Scientist: One residue on this target catches my eye: an aspartate partway along a helix, a lone negative charge among greasy side chains. The target is the protein FAM136A from Brachionus, perhaps only one domain of it, and the binder is a nanobody. What are we starting from?

Colleague: These two chains, each numbered straight through from its first residue.

Target, FAM136A: MENFANKVQEEIDSIDREYLRKIQGNMFRCNANCCDNPNISQTDLERCLETCSHPAVKAQQFMNQQMQEIQDRVQRCLMSCADEIKDKAMFNKAEDLVNSAEMKKCSAKCEDEMLKILPNYTKKMREWLSKGNNL
Starting nanobody: DVQLVESGGGLVQAGGSLGLSCAASGTDSSKNDVGWYRQAPGKQREMVATSTSGGITNYADSAKGRFTISRDNAKNTVYLQMNSLKPEDTAVYYCNYEYKIHRYYSLEYWGQGTQVTVSS

The aspartate is the target's Asp16. In the starting model, the binder's Arg103 forms a salt bridge with it, although the target's Arg21, of like charge, is close by. Arg103 belongs to CDR3, the loop that covers most of the site. Everything we discuss, structures and binding outcomes alike, comes from a structure prediction model and not from any measurement.

Scientist: Then the starting design is our first reference. Take leucine in place of His102 together with phenylalanine in place of Tyr104, both in CDR3. His102 packs against the target's Ile12 and Asp16 and hydrogen-bonds to Asp16; Tyr104 hydrogen-bonds to the target's Gln24. Does this pair do anything to binding at all?

Colleague: Yes, it weakens it, by a large predicted margin, so the reference stays. The model no longer settles on a way of docking the binder. Neither new side chain can hydrogen-bond, which may be why, but the pair can't be split into separate blame.

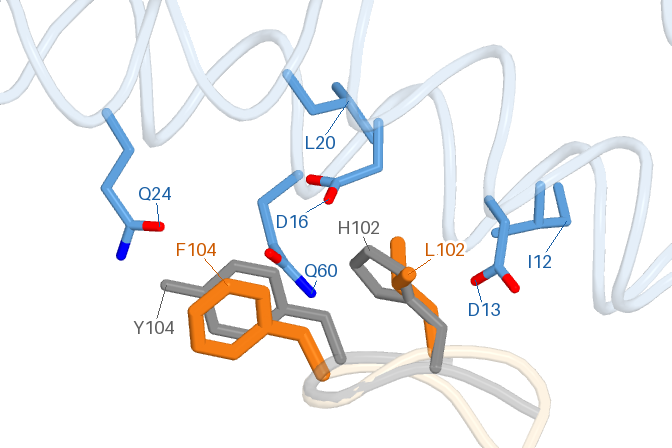
Leucine in place of His102 and phenylalanine in place of Tyr104, near the target's Ile12, Asp16 and Gln24, with the old side chains gray, the new ones orange and the target's residues blue. Each close-up shows one of several predicted models, with close polar atoms joined by dashes; the text follows the consensus of the predictions, so the two can differ.

Scientist: True or false: glutamine in place of Glu108 strengthens binding to the target? Glu108 is near the end of CDR3, and its backbone hydrogen-bonds to the target's Gln71.

Colleague: True, binding is predicted to improve, and this candidate becomes the reference. The backbone bond to Gln71 is still there. Elsewhere, the binder's Ser25 now packs on the target's Val98 and bonds to its backbone, and Ile101 reaches the target's Val8. The substitution removes a negative charge, but the contacts at this position don't explain the gain.

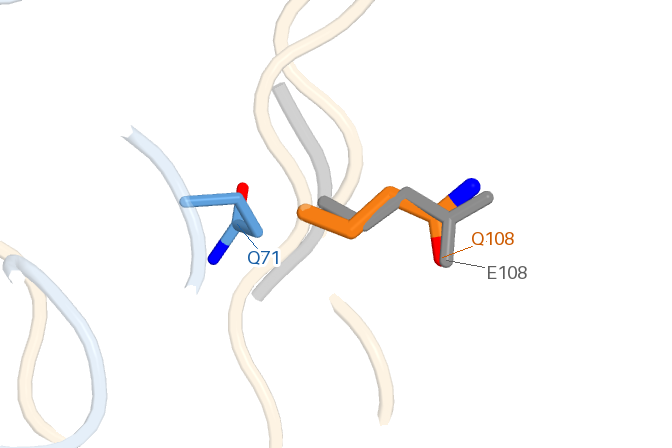
Glutamine in place of Glu108, beside the target's Gln71.

Scientist: Glycine in place of Ile101: keep or toss, binding-wise? In the reference, Ile101 packs against the target's Val8, Gln9 and Met67.

Colleague: Toss; the predicted loss is large, and the reference is unchanged. No dependable docking comes out of the model. Glycine has no side chain to fill that greasy spot, which is the likely reason.

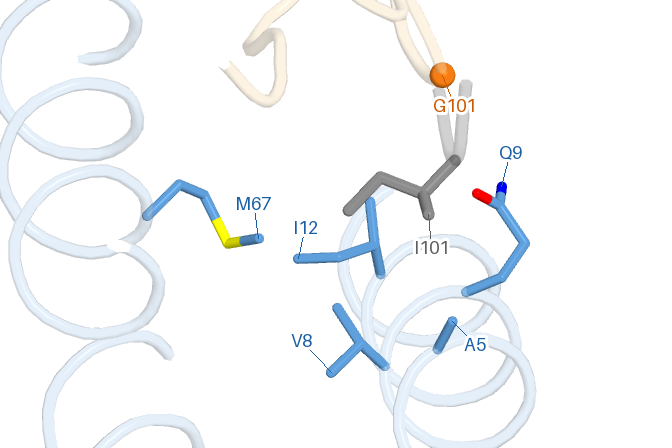
Glycine in place of Ile101, near the target's Val8, Gln9 and Met67.

Scientist: How does leucine in place of Tyr105 stack up against the reference? That tyrosine, also in CDR3, packs on the target's Met63 and Met67.

Colleague: Well behind it, by prediction, so the reference holds. Again the binder has no trustworthy placement. Leucine is greasy too, so the loss probably comes from giving up the larger aromatic ring that covers the two methionines.

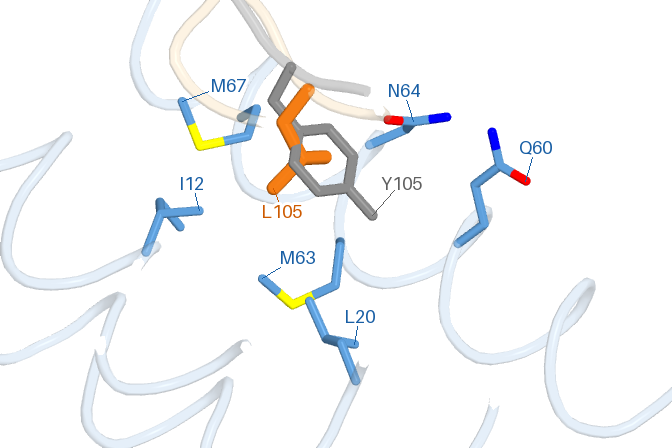
Leucine in place of Tyr105, near the target's Met63 and Met67.

Scientist: Give a verdict on phenylalanine in place of Leu107: tighter, looser or the same? Leu107 packs against the target's Phe4 and Ala5.

Colleague: Much looser, as modelled, and it isn't carried forward. The docking becomes uncertain, so there are no new contacts to read. Phenylalanine is bulkier than leucine, and the space beside Phe4 and Ala5 may not accommodate it.

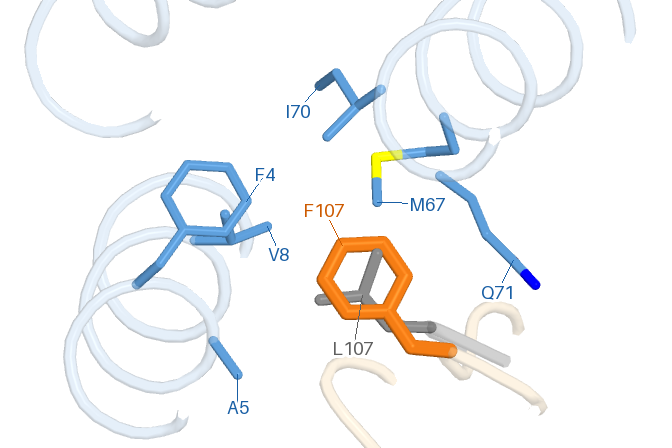
Phenylalanine in place of Leu107, near the target's Phe4 and Ala5.

Scientist: Back to the aspartate. Tryptophan in place of Arg103 comes with phenylalanine in place of Tyr105. Arg103 has its salt bridge to Asp16 and a hydrogen bond to the target's Gln24; Tyr105 packs on Met63 and Met67. Does the pair change binding at all?

Colleague: Yes, it weakens it, and the predicted drop is large. The reference stays. The model can't place this candidate reliably either. Tryptophan has no charge to offer Asp16, a plausible cause, but with two substitutions made at once we can't say how much each one costs.

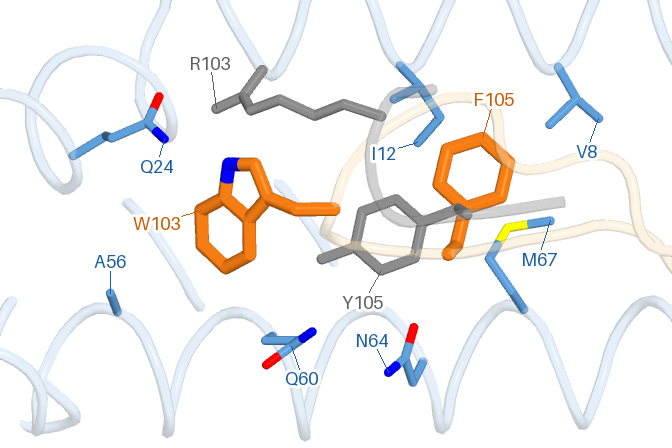
Tryptophan in place of Arg103 and phenylalanine in place of Tyr105, near the target's Gln24, Asn64 and Met67.

Scientist: Then a single change there. True or false: asparagine in place of Arg103 strengthens binding? The arginine's partners are still Asp16 and Gln24.

Colleague: False; binding gets much weaker in the prediction, and the reference is kept. No firm docking survives. Asparagine is polar but uncharged and shorter, so it can't replace the salt bridge. This time the loss belongs to position 103 alone.

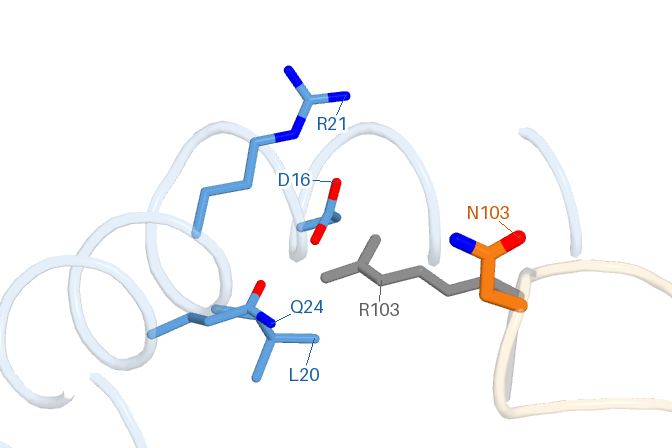
Asparagine in place of Arg103, near the target's Asp16, Arg21 and Gln24.

Scientist: And glycine in place of Arg103, keep or toss? It would remove the side chain that meets Asp16 and Gln24, and also the one that sits near Arg21.

Colleague: Toss; the computed binding is far worse, and the reference doesn't move. The pose is lost here as well. Being rid of the like charge near Arg21 doesn't rescue it, which suggests the attraction to Asp16 matters more.

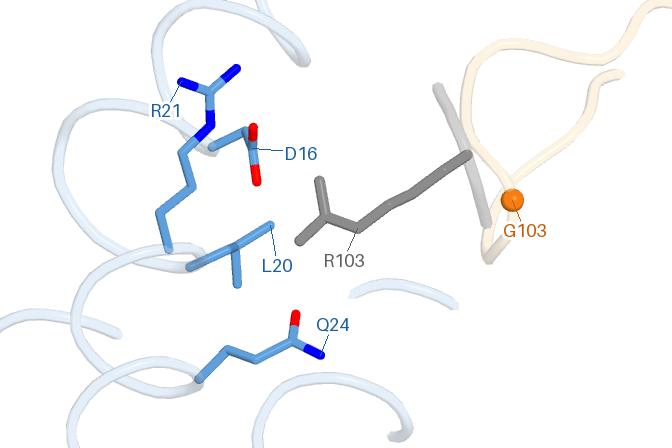
Glycine in place of Arg103, near the target's Asp16, Arg21 and Gln24.

Scientist: Now CDR1. How does tyrosine in place of Asn32 compare with the reference? Asn32 has no steady contact with the target.

Colleague: Ahead of it, by prediction, so this candidate is the new reference. Tyr32 only grazes the target's Glu2, while the backbone of the binder's Asp28 gains a hydrogen bond to that same Glu2. The larger side chain may help CDR1 settle there, though such light contact explains the gain only in part.

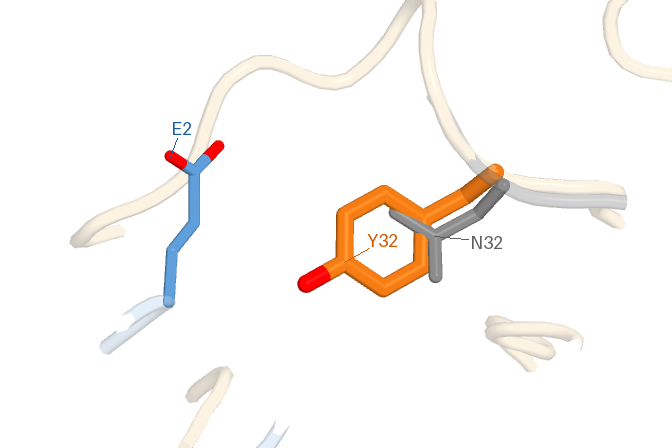
Tyrosine in place of Asn32, beside the target's Glu2.

Scientist: Give me a verdict on another pair: alanine in place of Gly26, in CDR1, and valine in place of Ile101. Gly26 lightly touches the target's Met1 and Glu2, and Ile101 packs on Gln9 in the current reference.

Colleague: Tighter, according to the model, and both substitutions enter the reference. Ala26 has no steady contact. Val101 packs on Val8 and Gln9, and the backbone of the neighboring Lys100 now hydrogen-bonds to Gln9. Valine is slightly smaller yet still greasy, which seems to suit the spot, but the gain belongs to the pair.

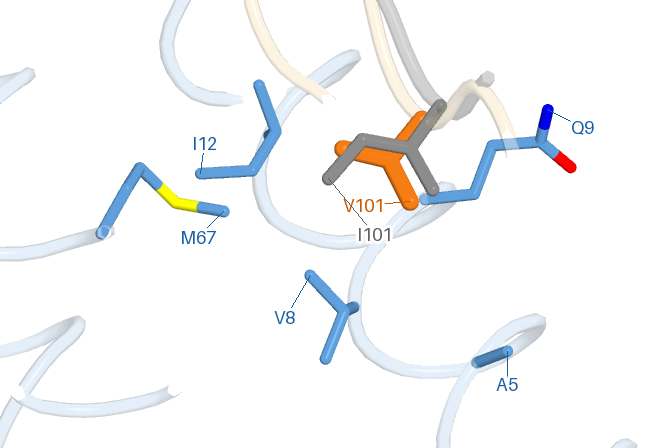
Valine in place of Ile101, near the target's Val8, Gln9 and Met67.

Scientist: Does leucine in place of Tyr109 do anything to binding? Tyr109 closes CDR3, packed on the target's Val74 and Leu78.

Colleague: Yes, it is predicted to weaken it, so the reference stands. Leu109 makes only light contact with Gln71, Val74, Gln75 and Leu78. Leu107 picks up Met67, but the framework suffers: Asp1 no longer packs on Leu78, and Gln3 loses its hydrogen bonds to Leu78's backbone and to Ser107. Leucine is probably too small to cover what the tyrosine ring covers.

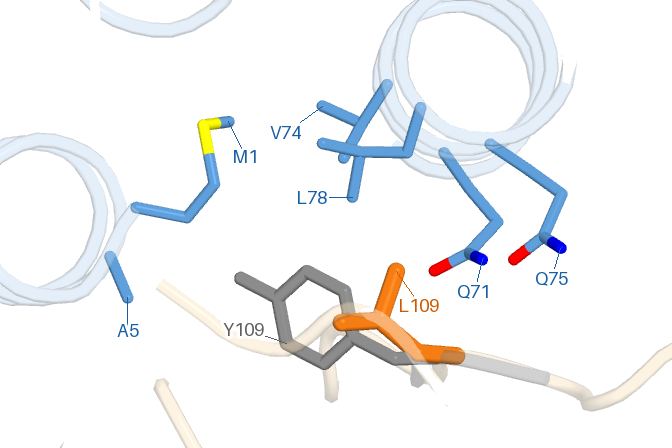
Leucine in place of Tyr109, near the target's Val74, Gln75 and Leu78.

Scientist: True or false: isoleucine in place of Tyr32 strengthens binding? That tyrosine is the one grazing Glu2.

Colleague: False; predicted binding gets weaker, and Tyr32 stays. Ile32 has no steady contact with the target. Two hydrogen bonds elsewhere also go: Gln3 to the backbone of Leu78, and Lys100's backbone to Gln9. Isoleucine is smaller and has no polar group to offer Glu2, a likely part of the cause.

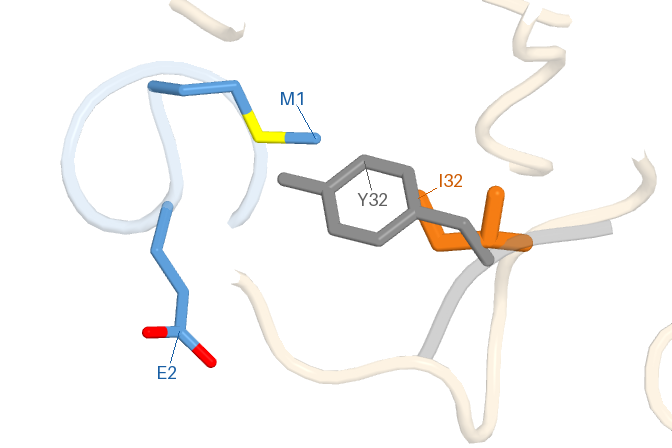
Isoleucine in place of Tyr32, near the target's Met1 and Glu2.

Scientist: Tryptophan in place of Val101: keep or toss? The valine packs on Val8 and Gln9.

Colleague: Toss; the model predicts a large loss, and the reference is unchanged. The binder docks differently here. Trp101 packs on the target's Ile12, Leu20, Met63 and Met67 and hydrogen-bonds to Asn64. Those are plenty of contacts, but the side chain is probably too large for valine's place, so the original arrangement gives way.

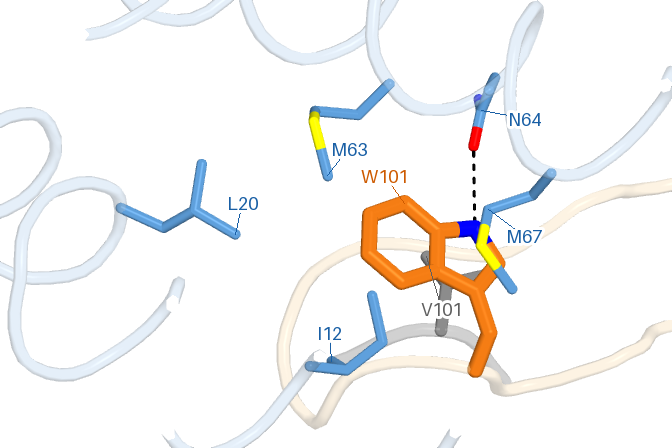
Tryptophan in place of Val101, with the old binder laid onto the new pose, near the target's Leu20, Met63, Asn64 and Met67.

Scientist: How does tyrosine in place of Lys100 stack up against the reference? Lys100 reaches Gln9 through its backbone.

Colleague: Roughly level, as predicted, so it isn't adopted. The backbone bond to Gln9 remains, while Val101 trades its packing on Gln9 for Ile12. Since the backbone makes the contact, the choice of side chain may matter little.

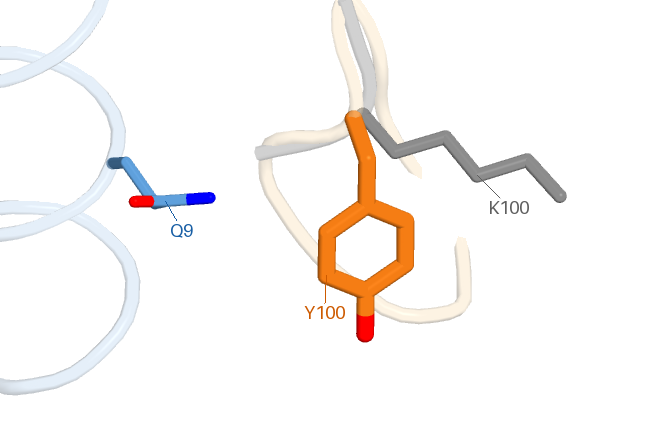
Tyrosine in place of Lys100, beside the target's Gln9.

Scientist: Verdict, please, on aspartate in place of Tyr32 with phenylalanine in place of Tyr105. Tyr32 grazes Glu2; Tyr105 packs on Met63, Asn64 and Met67.

Colleague: Looser, by prediction, and the reference keeps both tyrosines. Asp32 has no steady contact, and Lys100's backbone loses Gln9 again. Phe105 keeps its old packing and adds Gln60. Aspartate shares Glu2's negative charge, so repulsion is a fair guess, but the pair leaves phenylalanine's own effect unknown.

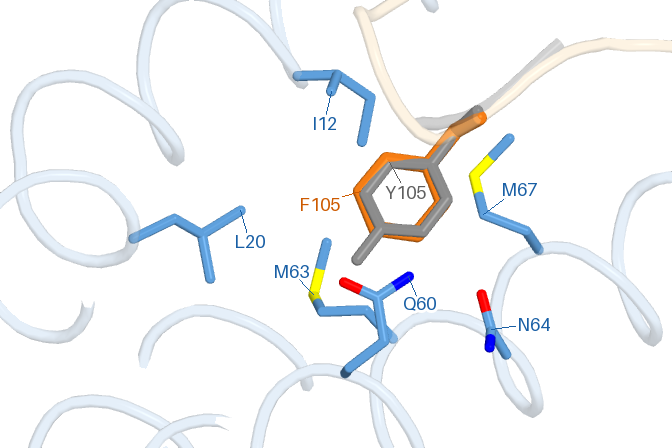
Phenylalanine in place of Tyr105, near the target's Gln60, Met63, Asn64 and Met67.

Scientist: So which design comes out best overall?

Colleague: The one carrying Ala26, Tyr32, Val101 and Gln108. It is predicted to bind far better than the start, though the model is only moderately confident in its interface.

Final design: DVQLVESGGGLVQAGGSLGLSCAASATDSSKYDVGWYRQAPGKQREMVATSTSGGITNYADSAKGRFTISRDNAKNTVYLQMNSLKPEDTAVYYCNYEYKVHRYYSLQYWGQGTQVTVSS

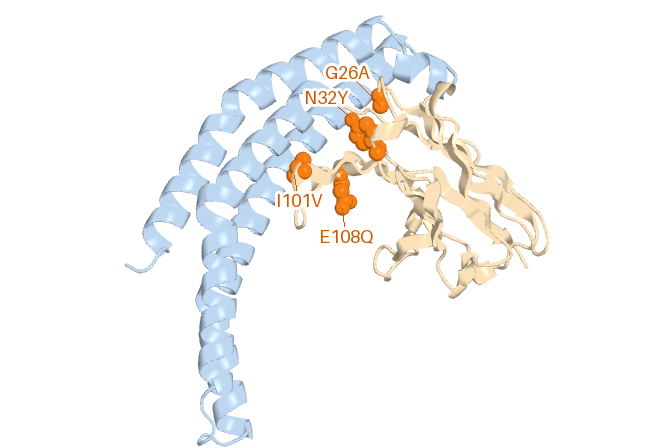
The whole final complex, with the target pale blue, the binder pale orange, and the side chains that differ from the start shown as orange spheres.

Scientist: What does this target want from a binder, then?

Colleague: The predictions favor a CDR3 that pairs one positive charge with well-fitted greasy and aromatic side chains. At 103, keep arginine for Asp16 and Gln24; neither asparagine nor glycine will do. At 101, use a mid-sized greasy side chain against Val8 and Gln9: glycine is too little, tryptophan too much. At 107, leucine suits Phe4 and Ala5 better than phenylalanine does. At 105 and 109, tyrosine beats leucine, over Met63 and Met67 in one case and Val74 and Leu78 in the other. Phenylalanine at 105 was only tried alongside other changes, so it remains open.

At 32, tyrosine near Glu2 is favored over asparagine and isoleucine, and aspartate looks unwise there. At 108, glutamine is preferred to glutamate, for reasons the contacts don't show. Position 100 seems tolerant, as long as its backbone still meets Gln9. His102 and Tyr104 are best left alone, since changing both was costly, though we can't tell which matters more. Above all, avoid giving up the charge that answers Asp16, or forcing bulk into the snug places around it.